Minibinder variants against a YABBY family protein

Target, a plant-specific YABBY family transcription factor from Mesangiospermae (possibly a single domain): MIYCHNYNHVIPCLHCHPHSYIRMVQHLIERCLLLYMNRQQCVKALAKYASIRPCITITVWRELEKENKDFFEAYFQALSLQAFYGHI

Starting binder, 64 residues: MPTREERRRALDEIFARARERIRREGLSGDEAPDEFEEAIEEFASENGMTVEEALLFLASEAEQ

Computed backbone of the complex, before any changes:
Amino acid sequence: MIYCHNYNHVIPCLHCHPHSYIRMVQHLIERCLLLYMNRQQCVKALAKYASIRPCITITVWRELEKENKDFFEAYFQALSLQAFYGHI
Amino acid sequence: MPTREERRRALDEIFARARERIRREGLSGDEAPDEFEEAIEEFASENGMTVEEALLFLASEAEQ
């Protein structure tokens, strides 16, 4: 089904505006990363709260990792340290 | 009426507080998604909008 504004409050449609939709998903992932979320947590949150299909979130996440290897390596290293120091 | 930039800064502050709470309290697992929901709800409440409108604002930040 293709529509842009049919339902009063529609997030960008992948069919009508694929680049805007992908940028939206990427931005939402970045917000999730600020909250120390891993991929599985992000997939669940975006599916639950933004109605984004998990397969789309996983695809965008993989592209972000591919294009930003050093960031994601540092990010998961920081997650490990945060979990350790957050209990001390 | 707050400007778009003022709303964006408010959203950033809410996420910063949530991030600090997670860091300080060692929250993990399913708790991080709960903090995401709470941040969206707090932003919506502070700006007199529905949760759906708050999510739309968050999504629209990608267009800047």

The site was a mostly helical surface of the target, with nonpolar Met24, Leu28, Leu35, Met37 and Leu46 alongside His27, Arg31, Tyr36, Gln41, Lys44 and Tyr49. The binder faced it with three helices. All structures and binding effects were computed, not measured. Each variant was made from the running best and compared with it.

1. Binder Arg19 to Trp was paired with Ala62 to Gly. Arg19, in helix 1, had rested against target Leu34 and Tyr36, hydrogen bonding to Tyr36 and the Leu34 backbone. Ala62, in the tail, had touched target Arg23 and His27. The result was a large predicted loss, with no reliable pose. Lost hydrogen bonds or a looser tail could have been responsible.

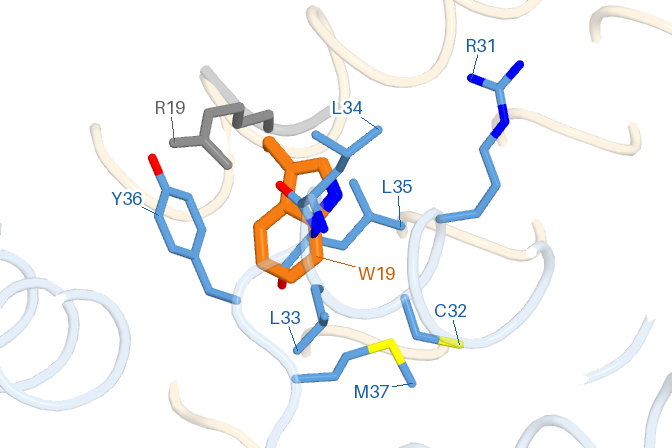
Arg19 to Trp, overlaid on the earlier pose, with the old side chain gray, the new one orange and target residues, including Leu34 and Tyr36, blue. Here and below, any dashes link polar atoms that lie close in one sampled model; the text goes by what most predictions agree on, which may be fewer bonds.

2. Binder Pro33 to Phe replaced a helix 2 residue that lay against target Met37 and Gln41. A large predicted loss followed, and the binder could not be placed with confidence. The rigid aromatic ring may have been too bulky there.

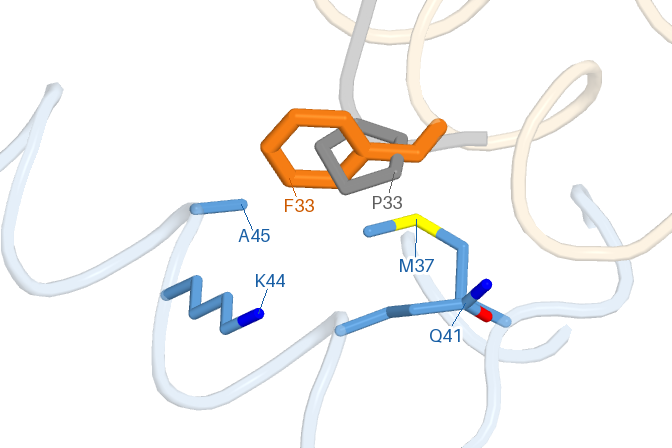
Pro33 to Phe beside target Met37, Gln41, Lys44 and Ala45.

3. Gly26 to Arg and Glu63 to Leu altered two binder loop positions. Gly26 had made no lasting target contact, and Glu63 had only grazed target Ser20. The pair gave a large predicted loss and an uncertain pose. The contacts did not explain this, although the turn after helix 1 may have needed glycine's flexibility.

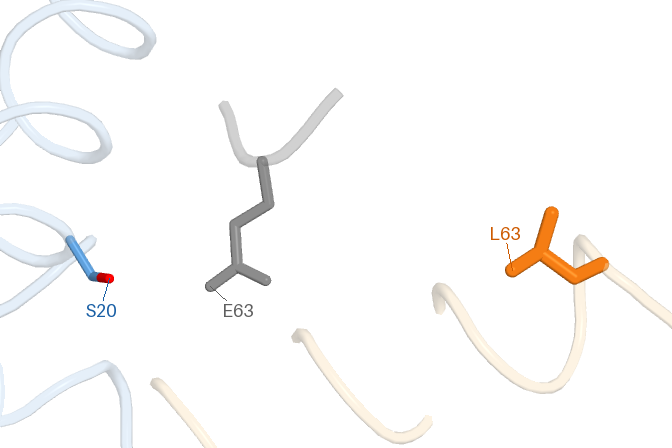
Glu63 to Leu near target Ser20, overlaid on the earlier pose.

4. Binder Pro33 to Ile changed the residue facing target Met37 and Gln41. It brought a predicted gain and became the running best. Ile33 kept both contacts and reached target Lys44 and Ala45. Binder Asp30 formed a salt bridge with Lys44 and binder Leu56 met target Ile11, while binder Ala62 left target Arg23. A medium-sized aliphatic side chain probably filled the space better than proline without crowding it like phenylalanine.

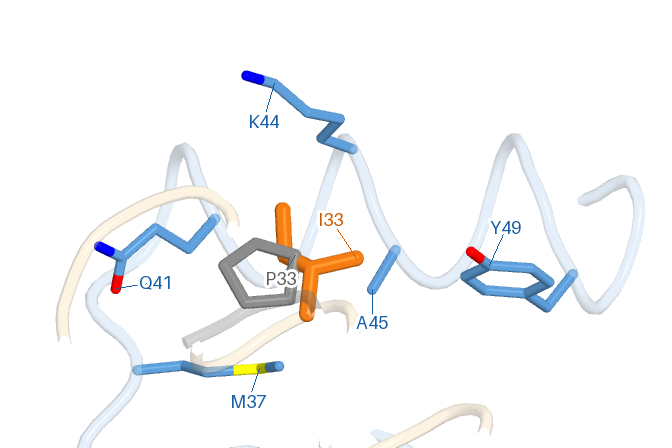
Pro33 to Ile among target Met37, Gln41, Lys44, Ala45 and Tyr49.

5. Binder Arg19 to Ile removed the side chain that hydrogen bonded to target Tyr36 and the Leu34 backbone. The predicted loss was large, and no dependable pose emerged. Isoleucine has neither arginine's reach nor its hydrogen bond donors, which suggested that those bonds helped anchor helix 1.

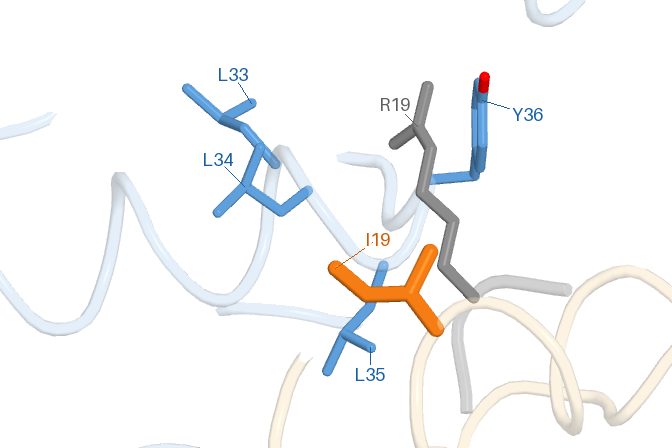
Arg19 to Ile beside target Leu34, Leu35 and Tyr36.

6. Binder Ile22 to Leu came with Asp30 to Glu. Ile22, in helix 1, had touched target Leu35 and Tyr36, and Asp30, in helix 2, had paired with target Lys44. Predicted binding was essentially unchanged, and neither mutation was kept. Leu22 made the same contacts, whereas Glu30 only brushed Lys44. Binder Phe36 gained target Tyr49 and binder Ile33 lost target Met37, so small shifts may have cancelled out.

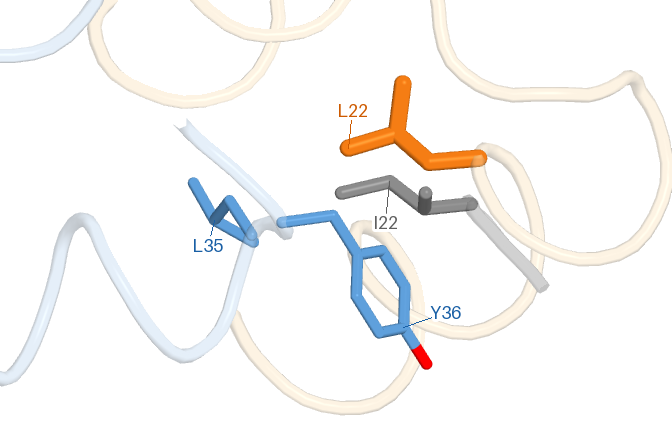
Ile22 to Leu against target Leu35 and Tyr36.

7. Binder Ile33 to Gln exchanged the residue covering target Met37, Gln41, Lys44 and Ala45. This produced a large predicted loss and left the binder's placement unresolved. Glutamine is similar in size but polar, so the patch appeared to favor a nonpolar partner.

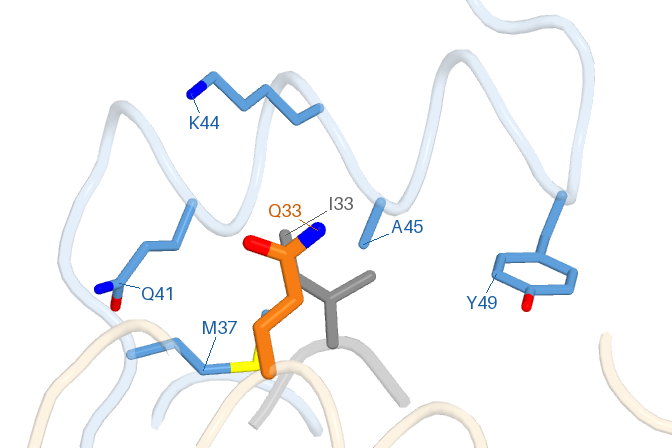
Ile33 to Gln near target Met37, Gln41, Lys44 and Ala45.

8. Binder Ala18 to Met was combined with Leu56 to Val. Ala18, in helix 1, had skimmed target Leu35, and Leu56, in helix 3, had leaned on target Val10 and Ile11. The variant showed a large predicted loss, without a trustworthy pose. Methionine may have crowded helix 1, or the shorter valine may have packed poorly, but their effects could not be separated.

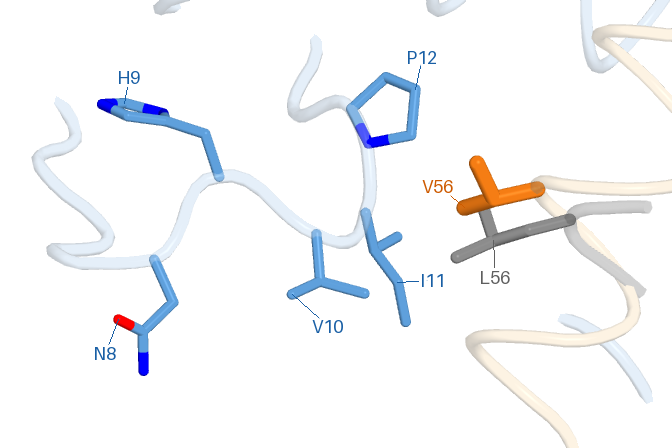
Leu56 to Val beside the target stretch from Asn8 to Pro12.

9. Binder Leu58 to Met and Ala62 to Pro changed helix 3 and the tail. Leu58 had contacted target Leu28 and Arg31, and Ala62 target His27. Together they gave a large predicted gain and were carried into the running best. Met58 kept leucine's partners, and Pro62 lightly touched His27. Binder Glu61 gained a salt bridge to target Arg23 and binder Phe36 reached target Tyr49, while binder Ile33 left target Met37. Flexible methionine may have fitted better, or proline may have steadied the tail.

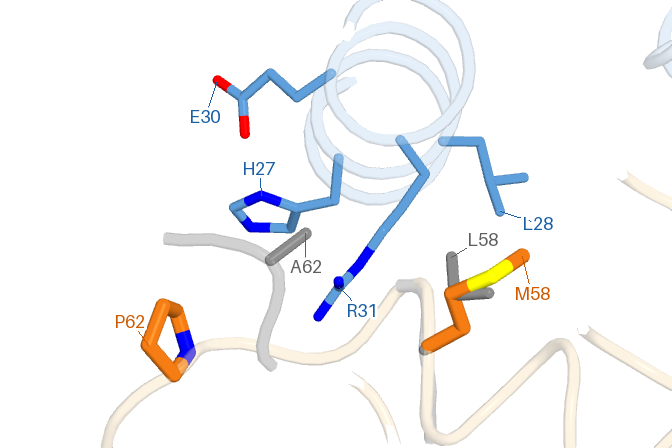
Leu58 to Met and Ala62 to Pro near target His27, Leu28 and Arg31.

10. Binder Glu52 to Asp shortened a helix 3 side chain that rested on target Ile11. The prediction stayed about level, and Glu52 was retained. Asp52 had no persistent target contact, and binder Leu56 also lost Ile11, suggesting that contact with Ile11 contributed little.

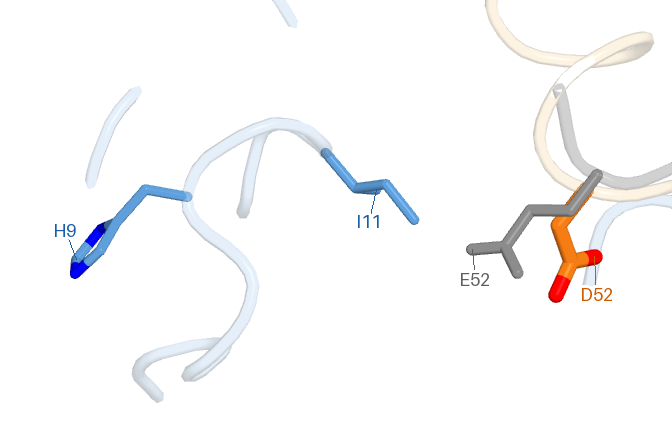
Glu52 to Asp near target His9 and Ile11.

11. Binder Leu11 to Glu put an acid in helix 1 where leucine had lain against target Arg31. A large loss was predicted, even though Glu11 formed a salt bridge with Arg31 and a hydrogen bond to target His27. Binder Phe36 traded target Met37 and Tyr49 for Ala45, and binder Leu56 lost target Ile11. The new polar bonds may not have repaid the altered packing and the cost of stripping water from a carboxylate.

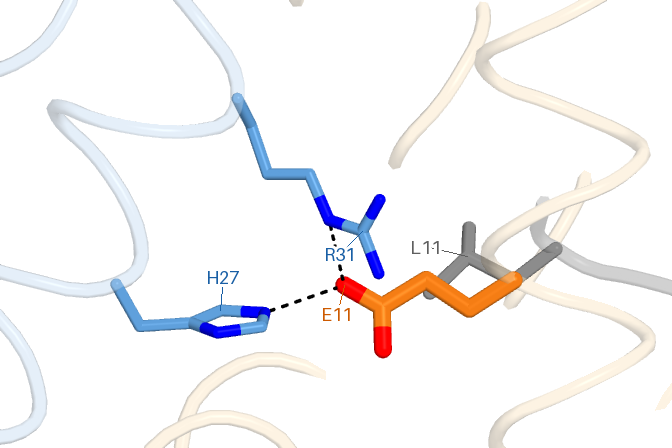
Leu11 to Glu beside target His27 and Arg31.

12. Binder Ala32 to Trp enlarged a helix 2 residue that had scarcely reached target Leu35 and Met37. The outcome was a large predicted loss, with no convincing pose. Any room beside the alanine was probably too small for an indole ring.

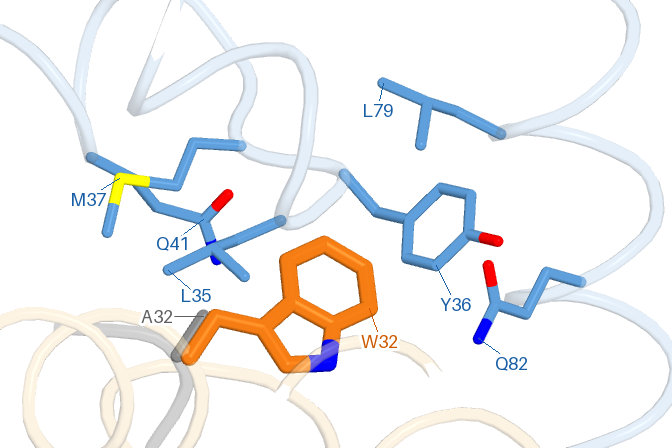
Ala32 to Trp among target Leu35, Tyr36, Met37, Gln41 and Gln82.

13. Binder Asp12 to Tyr replaced the helix 1 acid that formed a salt bridge with target Arg31. It caused a large predicted loss. Tyr12 found no stable partner on the target, and binder Glu61 lost its packing against target Arg23. The missing charge pair was the likeliest cause.

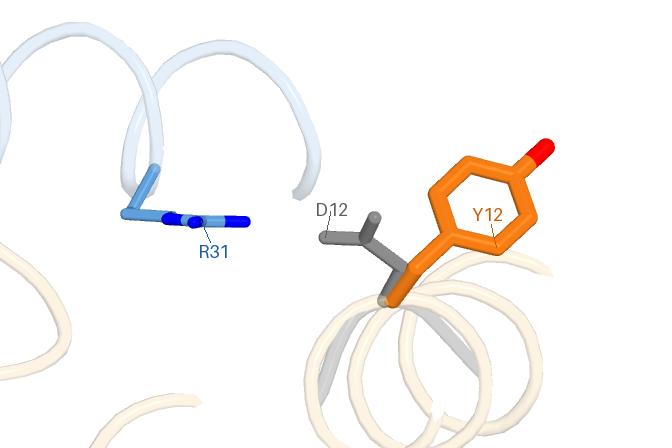
Asp12 to Tyr beside target Arg31.

14. Binder Glu53 to Ser changed a helix 3 residue with no sustained target contact. Predicted binding hardly moved, and the running best stood. Ser53 also stayed clear of the target, consistent with a position outside the interface.

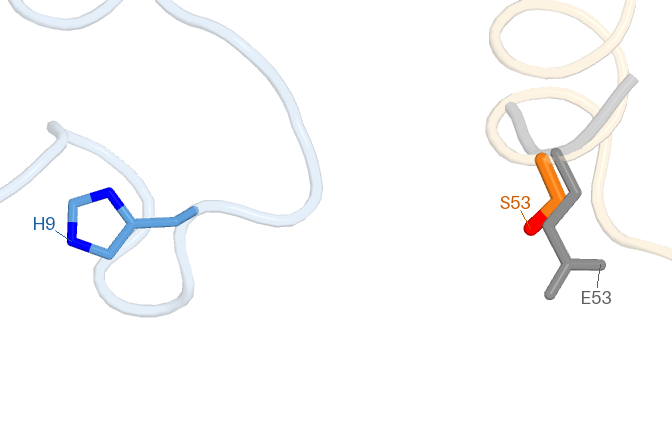
Glu53 to Ser, shown with target His9.

15. Binder Leu11 to Phe swapped the aliphatic side chain against target Arg31 for an aromatic one. The predicted loss was large. Phe11 still touched Arg31, and binder Arg19 and Ile33 gained packing against target Leu34 and Met37, respectively, but binder Phe36 lost target Leu46. The ring may have shifted the binder enough to loosen its central nonpolar contact.

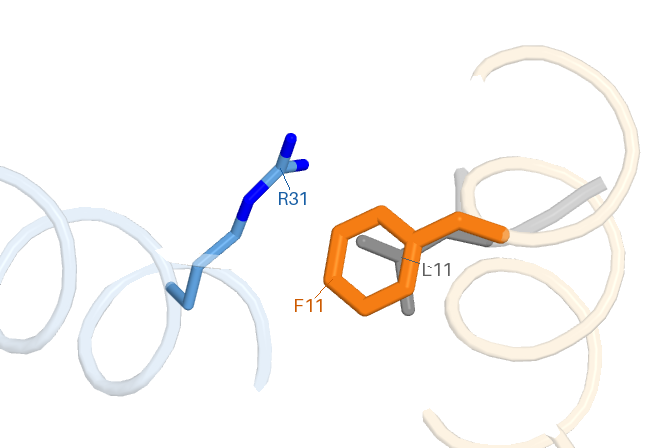
Leu11 to Phe beside target Arg31.

16. Binder Ile33 to Asp and Glu37 to Leu both fell in helix 2. Ile33 had covered target Gln41, Lys44, Ala45 and Tyr49, and Glu37 had touched and hydrogen bonded to Tyr49. A large predicted loss resulted, and the pose became uncertain. A charge at position 33 plausibly suited the patch no better than glutamine had, though losing Glu37 could also have contributed.

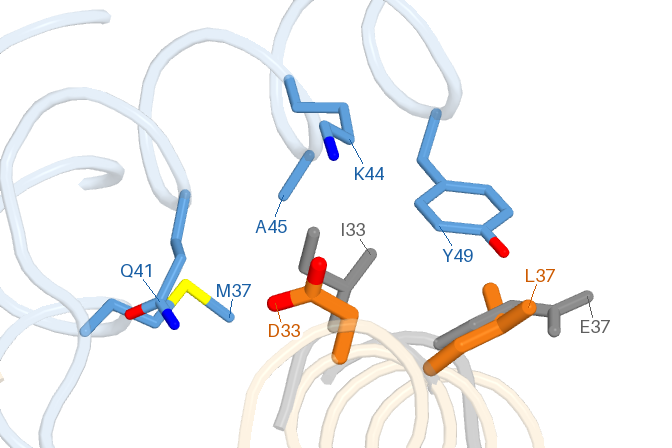
Ile33 to Asp and Glu37 to Leu, overlaid on the earlier pose near target Gln41, Lys44, Ala45 and Tyr49.

17. Binder Ala32 to Gln lengthened the side chain that just grazed target Leu35 and Met37. A predicted gain made this variant the running best. Gln32 hydrogen bonded to target Gln41 and the backbone of target Leu35 and Tyr36, and the backbone of binder Gly29 also bonded to Gln41. A slender, flexible amide apparently reached polar groups in a space that could not take tryptophan.

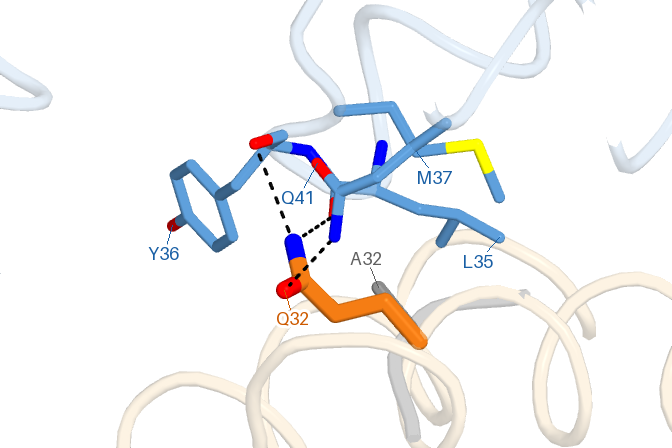
Ala32 to Gln among target Leu35, Tyr36, Met37 and Gln41.

18. Binder Gln32 to Ala and Pro62 to Ala restored two starting residues. Gln32 had bonded to target Leu35, Tyr36 and Gln41, and Pro62 had rested on target His27. The pair led to a large predicted loss. Ala32 touched only target Met37, and Ala62 had no lasting contact. The bond from binder Gly29 to Gln41 and the salt bridge from binder Glu61 to target Arg23 disappeared, although binder Arg23 and Ala59 gained contacts with Tyr36 and His27, respectively. The loss exceeded the earlier gain from Gln32, hinting that Pro62 also mattered.

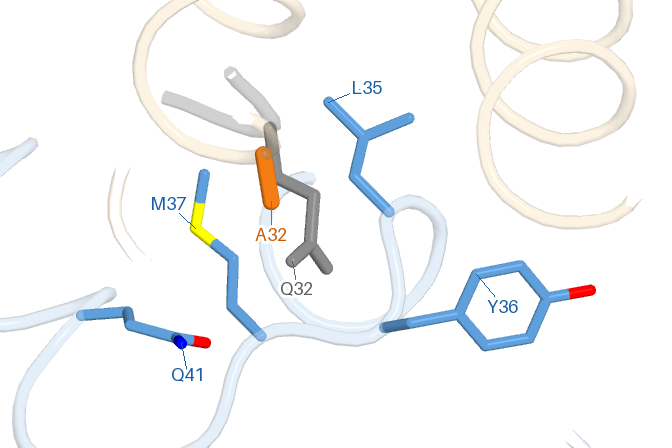
Gln32 to Ala among target Leu35, Tyr36, Met37 and Gln41.

19. Binder Ala59 to Glu altered a helix 3 residue nestled against target Met24 and Leu28. It gave a large predicted loss and no credible pose. A longer, charged side chain was probably a poor match for that close nonpolar contact.

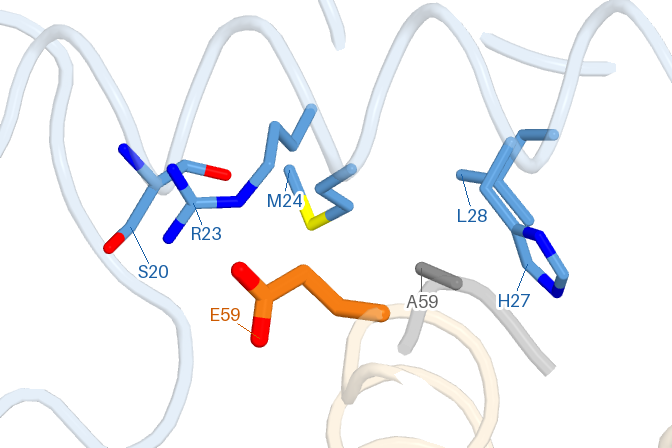
Ala59 to Glu near target Met24, His27 and Leu28.

The overall best was variant 17, which carried Ala32 to Gln, Pro33 to Ile, Leu58 to Met and Ala62 to Pro and showed a large predicted gain over the start.

Final binder: MPTREERRRALDEIFARARERIRREGLSGDEQIDEFEEAIEEFASENGMTVEEALLFMASEPEQ

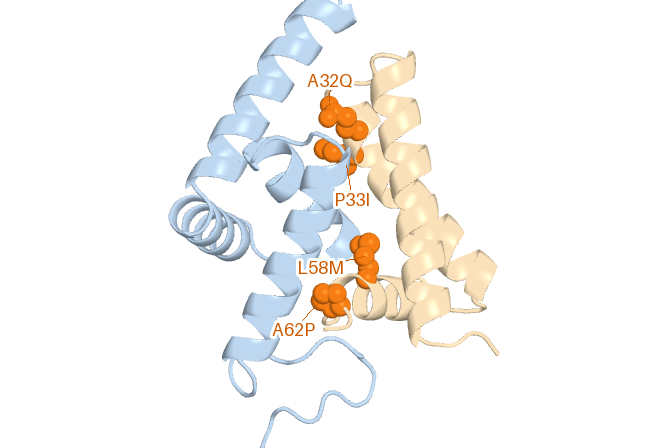
The final complex, with the target pale blue, the binder pale orange and side chains that differ from the start as orange spheres.

The predictions favored a nonpolar center bordered by well-placed polar bonds. In that center, binder Phe15 and Phe36, which were never varied, shared target Leu35, and Phe36 extended to target Leu46 and Tyr49. The preferred packing residues on the binder were leucine at 11, a medium aliphatic side chain at 33 and small alanine at 59. Among its polar residues, Asp12 paired with target Arg31, while Arg19 and Gln32 bonded to the target backbone from Leu34 to Tyr36. Binder Met58 and Pro62 were favored together, with Glu61 reaching target Arg23.

The predictions disfavored aromatic bulk at binder positions 11, 32 and 33, acids at 11 and 59, polarity at 33, and removal of Asp12 or Arg19. The mutations at 52 and 53 were tolerated, but sparse target contact did not always make a position safe to change, and a new salt bridge did not ensure a predicted gain.